Redesigning a nanobody against a Marinilabiliales ferredoxin-type protein

The target was a 4Fe-4S ferredoxin-type domain-containing protein from Marinilabiliales, or possibly one domain of it.

Target sequence: MKKQKELKLNPFQLNVLLNEEEKQDFQFLLENGVYCNNCKAVCPKGVVDYTASLDDLNDIRIEGHCAACGHKVVRIMELGEDRSFFEKVMEFRQSIQN

Starting nanobody: QVQLQESGGGLVQPGGSLRLSCAASGLIVSRFDFGWFRQAPGKEREFVAMIRRADGSTDYADSVKGRFTISRDNGKNTVYLQMDSLKPEDTAVYYCAAGLKKYIREVSESSFISWGQGTQVTVSS

In silico complex, binder last:
């Protein structure tokens, strides 16, 4: 498997890359699916001030802060092996190359 | 507030059968991958079975293949594990777990975001 360059995504790029089901999954993850090592639990009040990026496997990496305690949290949304998402990401990566 | 509640565990003789249930609240089971894991005393928790949300396809650990069947009932918002031909080595606490990954690269605990409290299964003569 060839590794890809990591790319930060702005909110508009993220919105274009995710289909409606994936957007719902993304929102559900922010609210219920990100573990906080400080709270020793899934973030009790969800995640705030987050950013998203495509990692070297074309997964979405979410980095933000626990809304309850403020500590930095990270979660991977593993979409990179989904064929339709992969094709969309590769078109996106090509569109932004010189 | 996602909750998964396992039930149906108990004591059964070798060769017997049990059906475990995992009732879900706070999520719709058809939108999630579901798995069963088990942990015997003094051992690490291990994968047993999963059913994928996308196409309903299933995977099983080699040690249970052909004896256990995972299924779901979307109308009851419940996932099941039918366990037949039970052996003493199946004795463990069984956990239900839910995940959002469309494709799980390797089945592991980190692929799942919500877990039940577990139900005890004991296979003994």
């Amino acid at each position: 498997m060839k590794k890809q360059k990591e790319l930060k995504l702005n909110p508009f790029q993220l919105n274009v890359l995710l289909n409606e089901e994936e957007k719902q999954d993304f929102q559900f993850l922010l609210e219920n699916g990100v573990y906080c090592n400080n709270c020793k639990a899934v973030c009790p009040k969800g995640v705030v001030d987050y950013t998203a990026s495509l990692d070297d496997l074309n997964d979405i990496r979410i980095e933000g802060h626990c809304a309850a305690c403020g500590h930095k949290v990270v979660r991977i949304m593993e979409l990179g092996e989904d064929r339709s998402f992969f094709e969309k990401v590769m078109e996106f990566r090509q569109s932004i190359q010189n | 507030q996602v909750q998964l509640q396992e039930s149906g565990g108990g004591l059964v003789q070798p060769g017997g059968s049990l059906r475990l249930s995992c009732a879900a609240s706070g999520l719709i089971v058809s939108r999630f991958d579901f798995g069963w894991f088990r942990q015997a005393p003094g051992k690490e928790r291990e994968f047993v079975a999963m059913i994928r949300r996308a196409d309903g396809s299933t995977d099983y650990a080699d040690s249970v293949k052909g004896r256990f069947t995972i299924s779901r009932d979307n109308g009851k918002n419940t996932v099941y594990l039918q366990m037949d031909s039970l052996k003493p080595e199946d004795t463990a606490v069984y956990y239900c777990a839910a995940g959002l990954k469309k494709y799980i690269r390797e089945v592991s605990e980190s692929s799942f975001i919500s877990w039940g409290q577990g139900t005890q299964v004991t296979v003994s003569s």

The starting design had no reliable placement on the target. Binding was never measured; all structures and outcomes here came from prediction. Each variant was built on, and compared with, the best design so far, called the current lead. Numbering runs sequentially along each chain rather than following an antibody scheme.

Variant 1. The nanobody received F34->M in CDR1 and L100->Y and Y103->R in CDR3, none of which had defined contacts. It was predicted to bind worse. It still lacked a dependable pose, leaving no structural explanation.

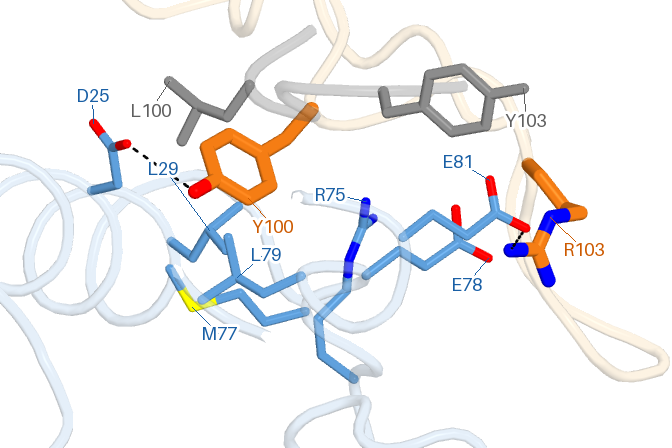
L100->Y and Y103->R near target D25, L29 and E78, with old side chains gray, new ones orange and target residues blue. Throughout, dashed lines are the polar contacts of just the one model drawn; a bond that most other predictions lack is treated as absent in the text.

Variant 2. L100->Y and Y103->R were combined with K101->R, again with no known contacts to lose. The calculation disfavored the set. Placement remained uncertain, and no single change could be blamed.

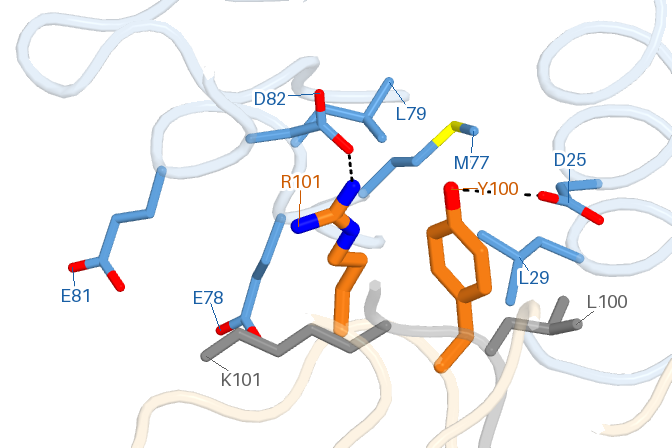
L100->Y and K101->R near target D25, M77 and E78.

Variant 3. G26->D in CDR1 accompanied K102->Y and I113->T in CDR3, all without established target partners. This was expected to be a weaker binder. No trustworthy pose emerged to show why.

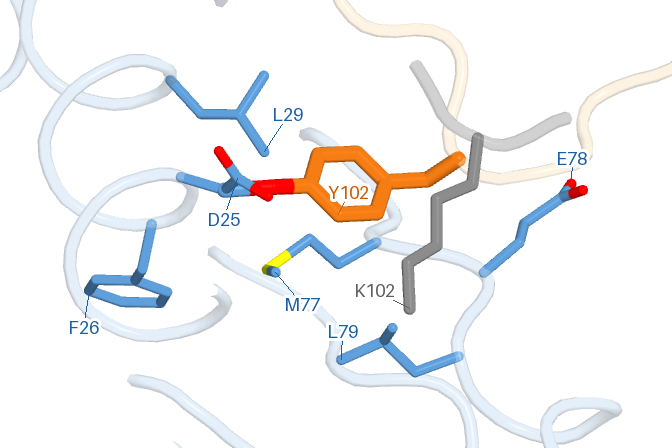
K102->Y near target D25, F26 and L29, with the old binder overlaid on the new pose.

Variant 4. S114->V replaced a small polar CDR3 residue that had no defined contact. The change was predicted to be advantageous and became the current lead. A credible pose appeared, with V114 against F28 on a target helix. Valine probably offered that aromatic ring a better nonpolar partner than serine could.

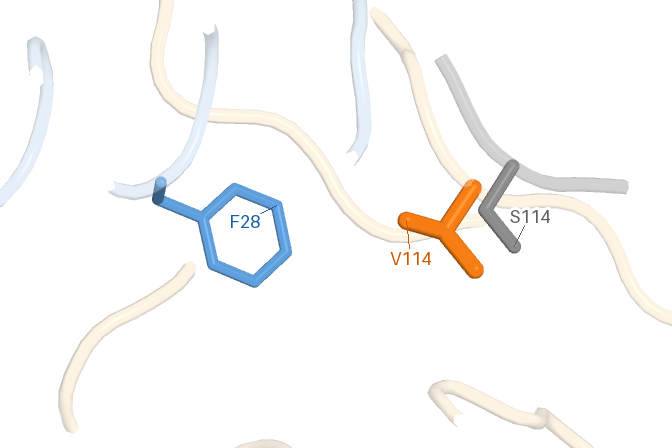
S114->V beside target F28.

Variant 5. D33->T in CDR1 and S111->D in CDR3 altered residues without steady contacts, while I113->V shortened one resting on target F28 and L29. The calculation favored the combination, and all three were carried forward. V113 met target F28 and N32, and the nanobody's L100 gained contact with L29, so better packing may have helped. T33 made no lasting contact, and D111 lay near the similarly charged target E78, a possible cost.

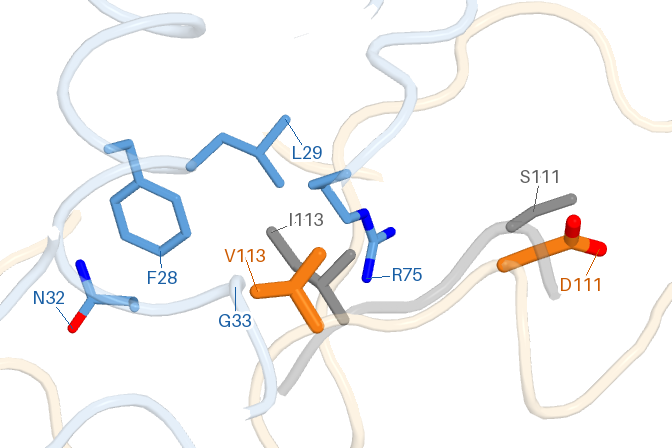
I113->V and S111->D with target F28, L29, N32 and R75.

Variant 6. L100->Y was tried alone, replacing a leucine that lay against target D25, F28 and L29. It was expected to be a stronger binder and became the current lead. Tyrosine kept those contacts, reached target M77 and hydrogen-bonded to the backbone of E78. The nanobody's V2 and V114 also gained contacts with N32, and R53 with E21. Tyrosine's combination of a packing ring and a polar tip probably suited this partly nonpolar site.

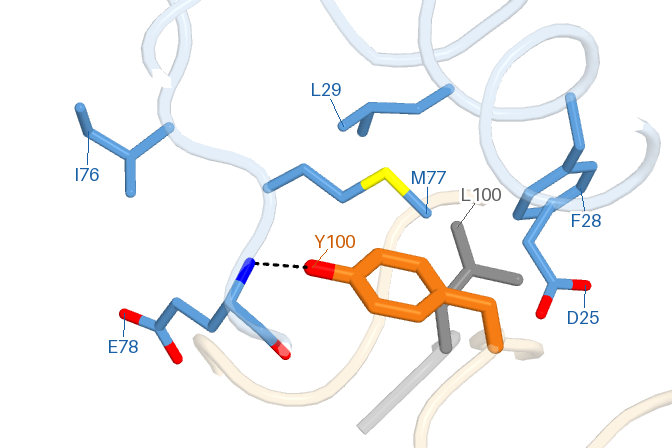
L100->Y among target D25, F28, L29, M77 and E78.

Variant 7. Y103->R alone replaced a ring resting on target D82. The variant was predicted to bind worse. Arginine formed salt bridges with target E78 and E81, but the pose shifted, costing the nanobody's V2 its hydrogen bond to N32 and R53 its salt bridge to E21. Those losses may have outweighed the gains, which included a bridge from its R31 to target D25.

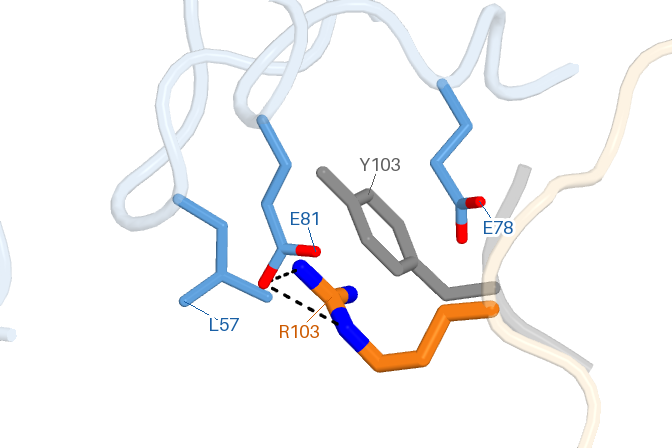
Y103->R near target L57, E78 and E81, with the old binder overlaid on the new pose.

Variant 8. L27->I, F32->V and G99->R altered three nanobody residues around target F28: F32 packed against it, while the others only grazed it. The set was predicted to be severely damaging. The pose became unreliable, perhaps because an aromatic partner was removed or because arginine crowded the space beside glycine.

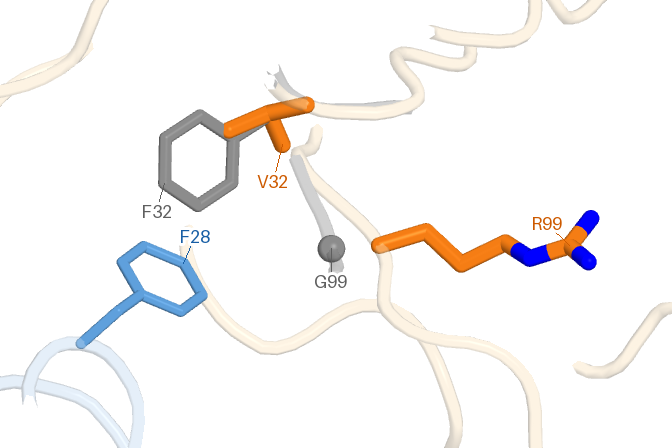
G99->R and F32->V near target F28, with the variant overlaid on the earlier pose.

Variant 9. R31->L and G99->Y replaced residues that brushed target Q24 and F28, respectively, while Y100->D removed the ring contacting D25, F28, L29, M77 and E78. The calculation strongly disfavored this variant. No reliable pose remained. Aspartate would lose packing and add negative charge near target D25, though the other changes may have contributed.

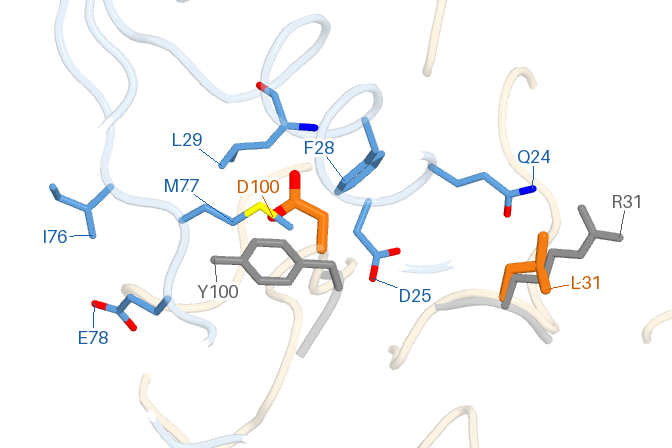
Y100->D and R31->L near target Q24, D25 and F28, with the variant overlaid on the earlier pose.

Variant 10. K101->R exchanged a lysine that packed and formed a salt bridge with target E78. The result was expected to be a much weaker binder. Although the charge was conserved, the pose was no longer dependable. Arginine's broader head may have fitted poorly, but the contacts did not establish a cause.

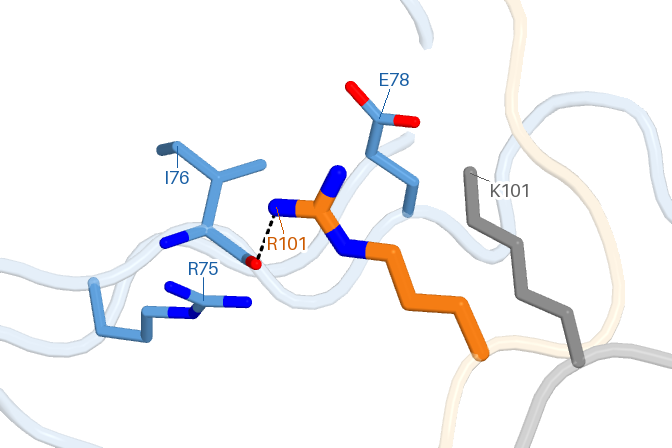
K101->R near target R75, I76 and E78.

Variant 11. L27->P and F32->L altered the light and firmer CDR1 contacts with target F28, while Y100->L replaced the tyrosine spanning D25 to E78. Together they were predicted to be damaging. L32 still met F28, and P27 grazed target E31. L100 retained the helix contacts but lost M77 and the E78 hydrogen bond, plausibly undoing the benefit of variant 6.

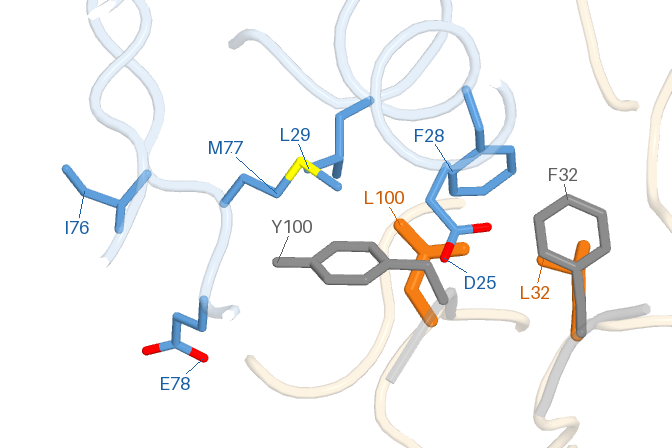
Y100->L and F32->L with target D25, F28, L29 and M77.

Variant 12. L27->V and S110->N changed residues lightly touching target F28 and R75, respectively, and Y100->F removed the hydroxyl from the tyrosine bonded to E78. The variant was predicted to bind far worse. F100 kept the packing without the hydrogen bond, V27 packed against F28, and the nanobody's V2 and V114 lost contacts with N32. The hydroxyl may have mattered, although its removal was not tested alone.

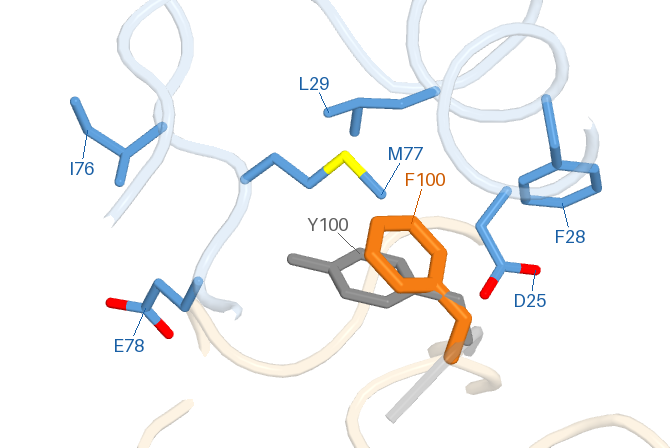
Y100->F among target D25, F28, M77 and E78.

Variant 13. G56->D altered a CDR2 residue with no steady contact, Y103->R replaced the ring on target D82, and V113->I restored isoleucine against F28, L29 and N32. The calculation favored this set, which became the current lead. In a shifted pose, R103 formed salt bridges with target D59, E78 and E81 and hydrogen-bonded to the backbone of L57. D56 made no stable contact, and I113 touched the target only lightly. Since Y103->R alone had been disfavored, one or both companions probably helped it reach this fuller network.

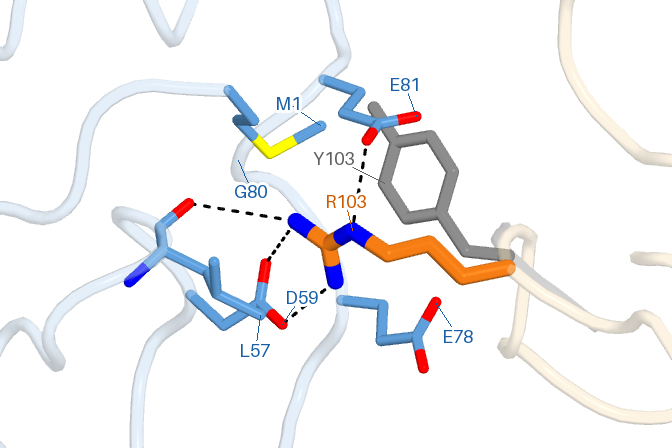
Y103->R with target L57, D59, E78 and E81, with the old binder overlaid on the new pose.

Variant 14. Y100->L replaced a tyrosine now hydrogen-bonded to target D25 and packed against L29, M77 and L79. K102->R altered a lysine engaging E78, E81 and D82, and R103->K altered the arginine bridging D59, E78 and E81. This was expected to be a far weaker binder. The pose moved: R102 paired with target E21 and D25, K103 scarcely reached E81, and L100 met only D25 and F28. Conserving charge apparently did not preserve the geometry.

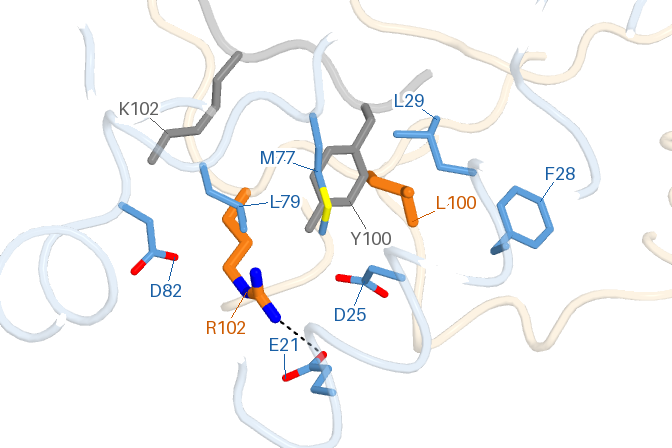
Y100->L and K102->R with target E21, D25, F28 and D82.

Variant 15. R103->Q put a neutral amide in place of the arginine bridging target D59, E78 and E81. It was predicted to be highly damaging. Glutamine merely packed against E81, and the nanobody's K102 lost its bonds to E78, E81 and D82. Arginine's charge and reach therefore seemed to support its neighbor too.

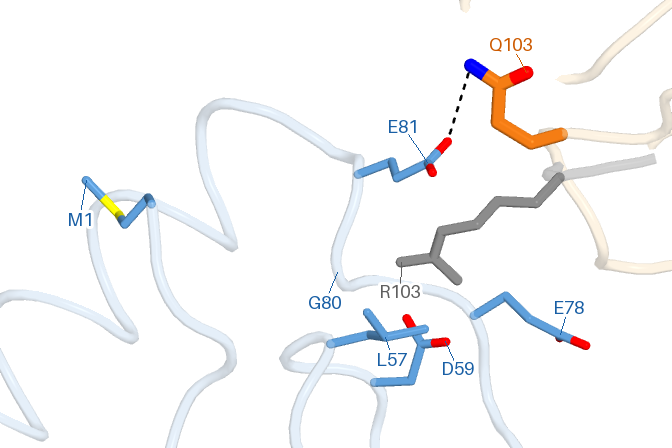
R103->Q near target D59, E78 and E81.

Variant 16. R53->Y and K102->R replaced residues bonded to the target's E78 backbone and to D82, while Y100->R replaced the ring against D25, L29, M77 and L79. The calculation heavily disfavored the combination. No credible pose survived, possibly because aromatic packing and polar anchors were disturbed together.

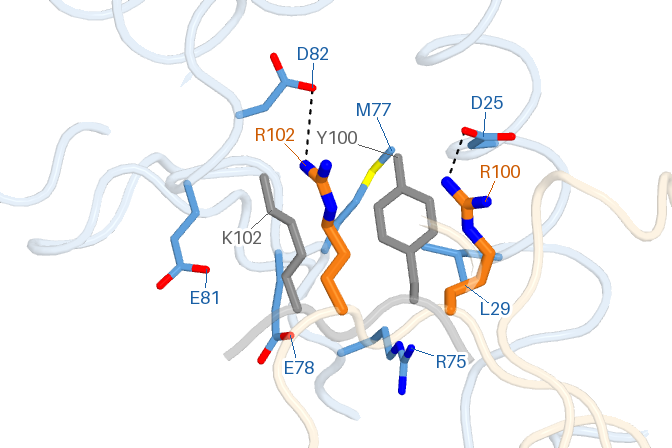
Y100->R and K102->R near target D25, M77, E78 and D82.

Variant 17. Y100->W enlarged the ring that hydrogen-bonded to target D25 and lay against L29, M77 and L79. The variant was predicted to bind much worse. Its placement became uncertain, suggesting that tryptophan was too bulky or could not replace the hydroxyl.

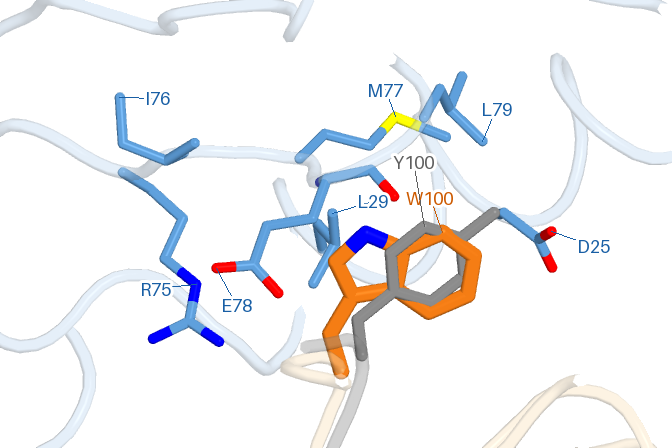
Y100->W near target D25, L29, M77 and L79.

Variant 13 was the best design overall, carrying D33->T, G56->D, L100->Y, Y103->R, S111->D and S114->V. It had a confidently modelled interface and was predicted to bind far better than the start.

Final nanobody: QVQLQESGGGLVQPGGSLRLSCAASGLIVSRFTFGWFRQAPGKEREFVAMIRRADDSTDYADSVKGRFTISRDNGKNTVYLQMDSLKPEDTAVYYCAAGYKKRIREVSESDFIVWGQGTQVTVSS

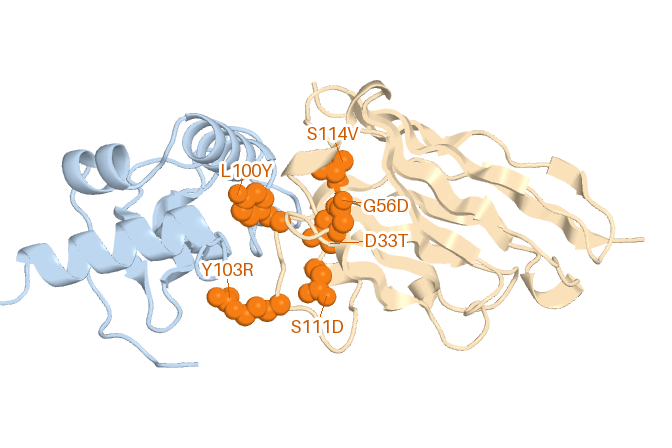
The final complex, with the target pale blue, the nanobody pale orange and side chains differing from the start as orange spheres.

The predictions favor a binder that covers the target's nonpolar patch and supplies positive charge to the acidic residues beside it. Target F28 takes hydrophobic partners, here the nanobody's V2, L27 and F32; valine at 114 helped establish the first pose. Nanobody position 100 favors tyrosine, packing against target L29, M77 and L79 while hydrogen-bonding to D25. Nanobody R31 pairs with D25, while R53, K101, K102 and R103 engage the loop carrying target E78, E81 and D82. R103 also reaches D59, but its predicted benefit depended on accompanying changes.

The calculations argue against leucine or tryptophan at 100, glutamine at 103 and arginine at 101. Less certainly, since these came in combinations, they discourage large residues at 99, smaller ones at 32, arginine at 102, and removing the hydroxyl or adding charge at 100. Side-chain shape appears to matter here alongside charge.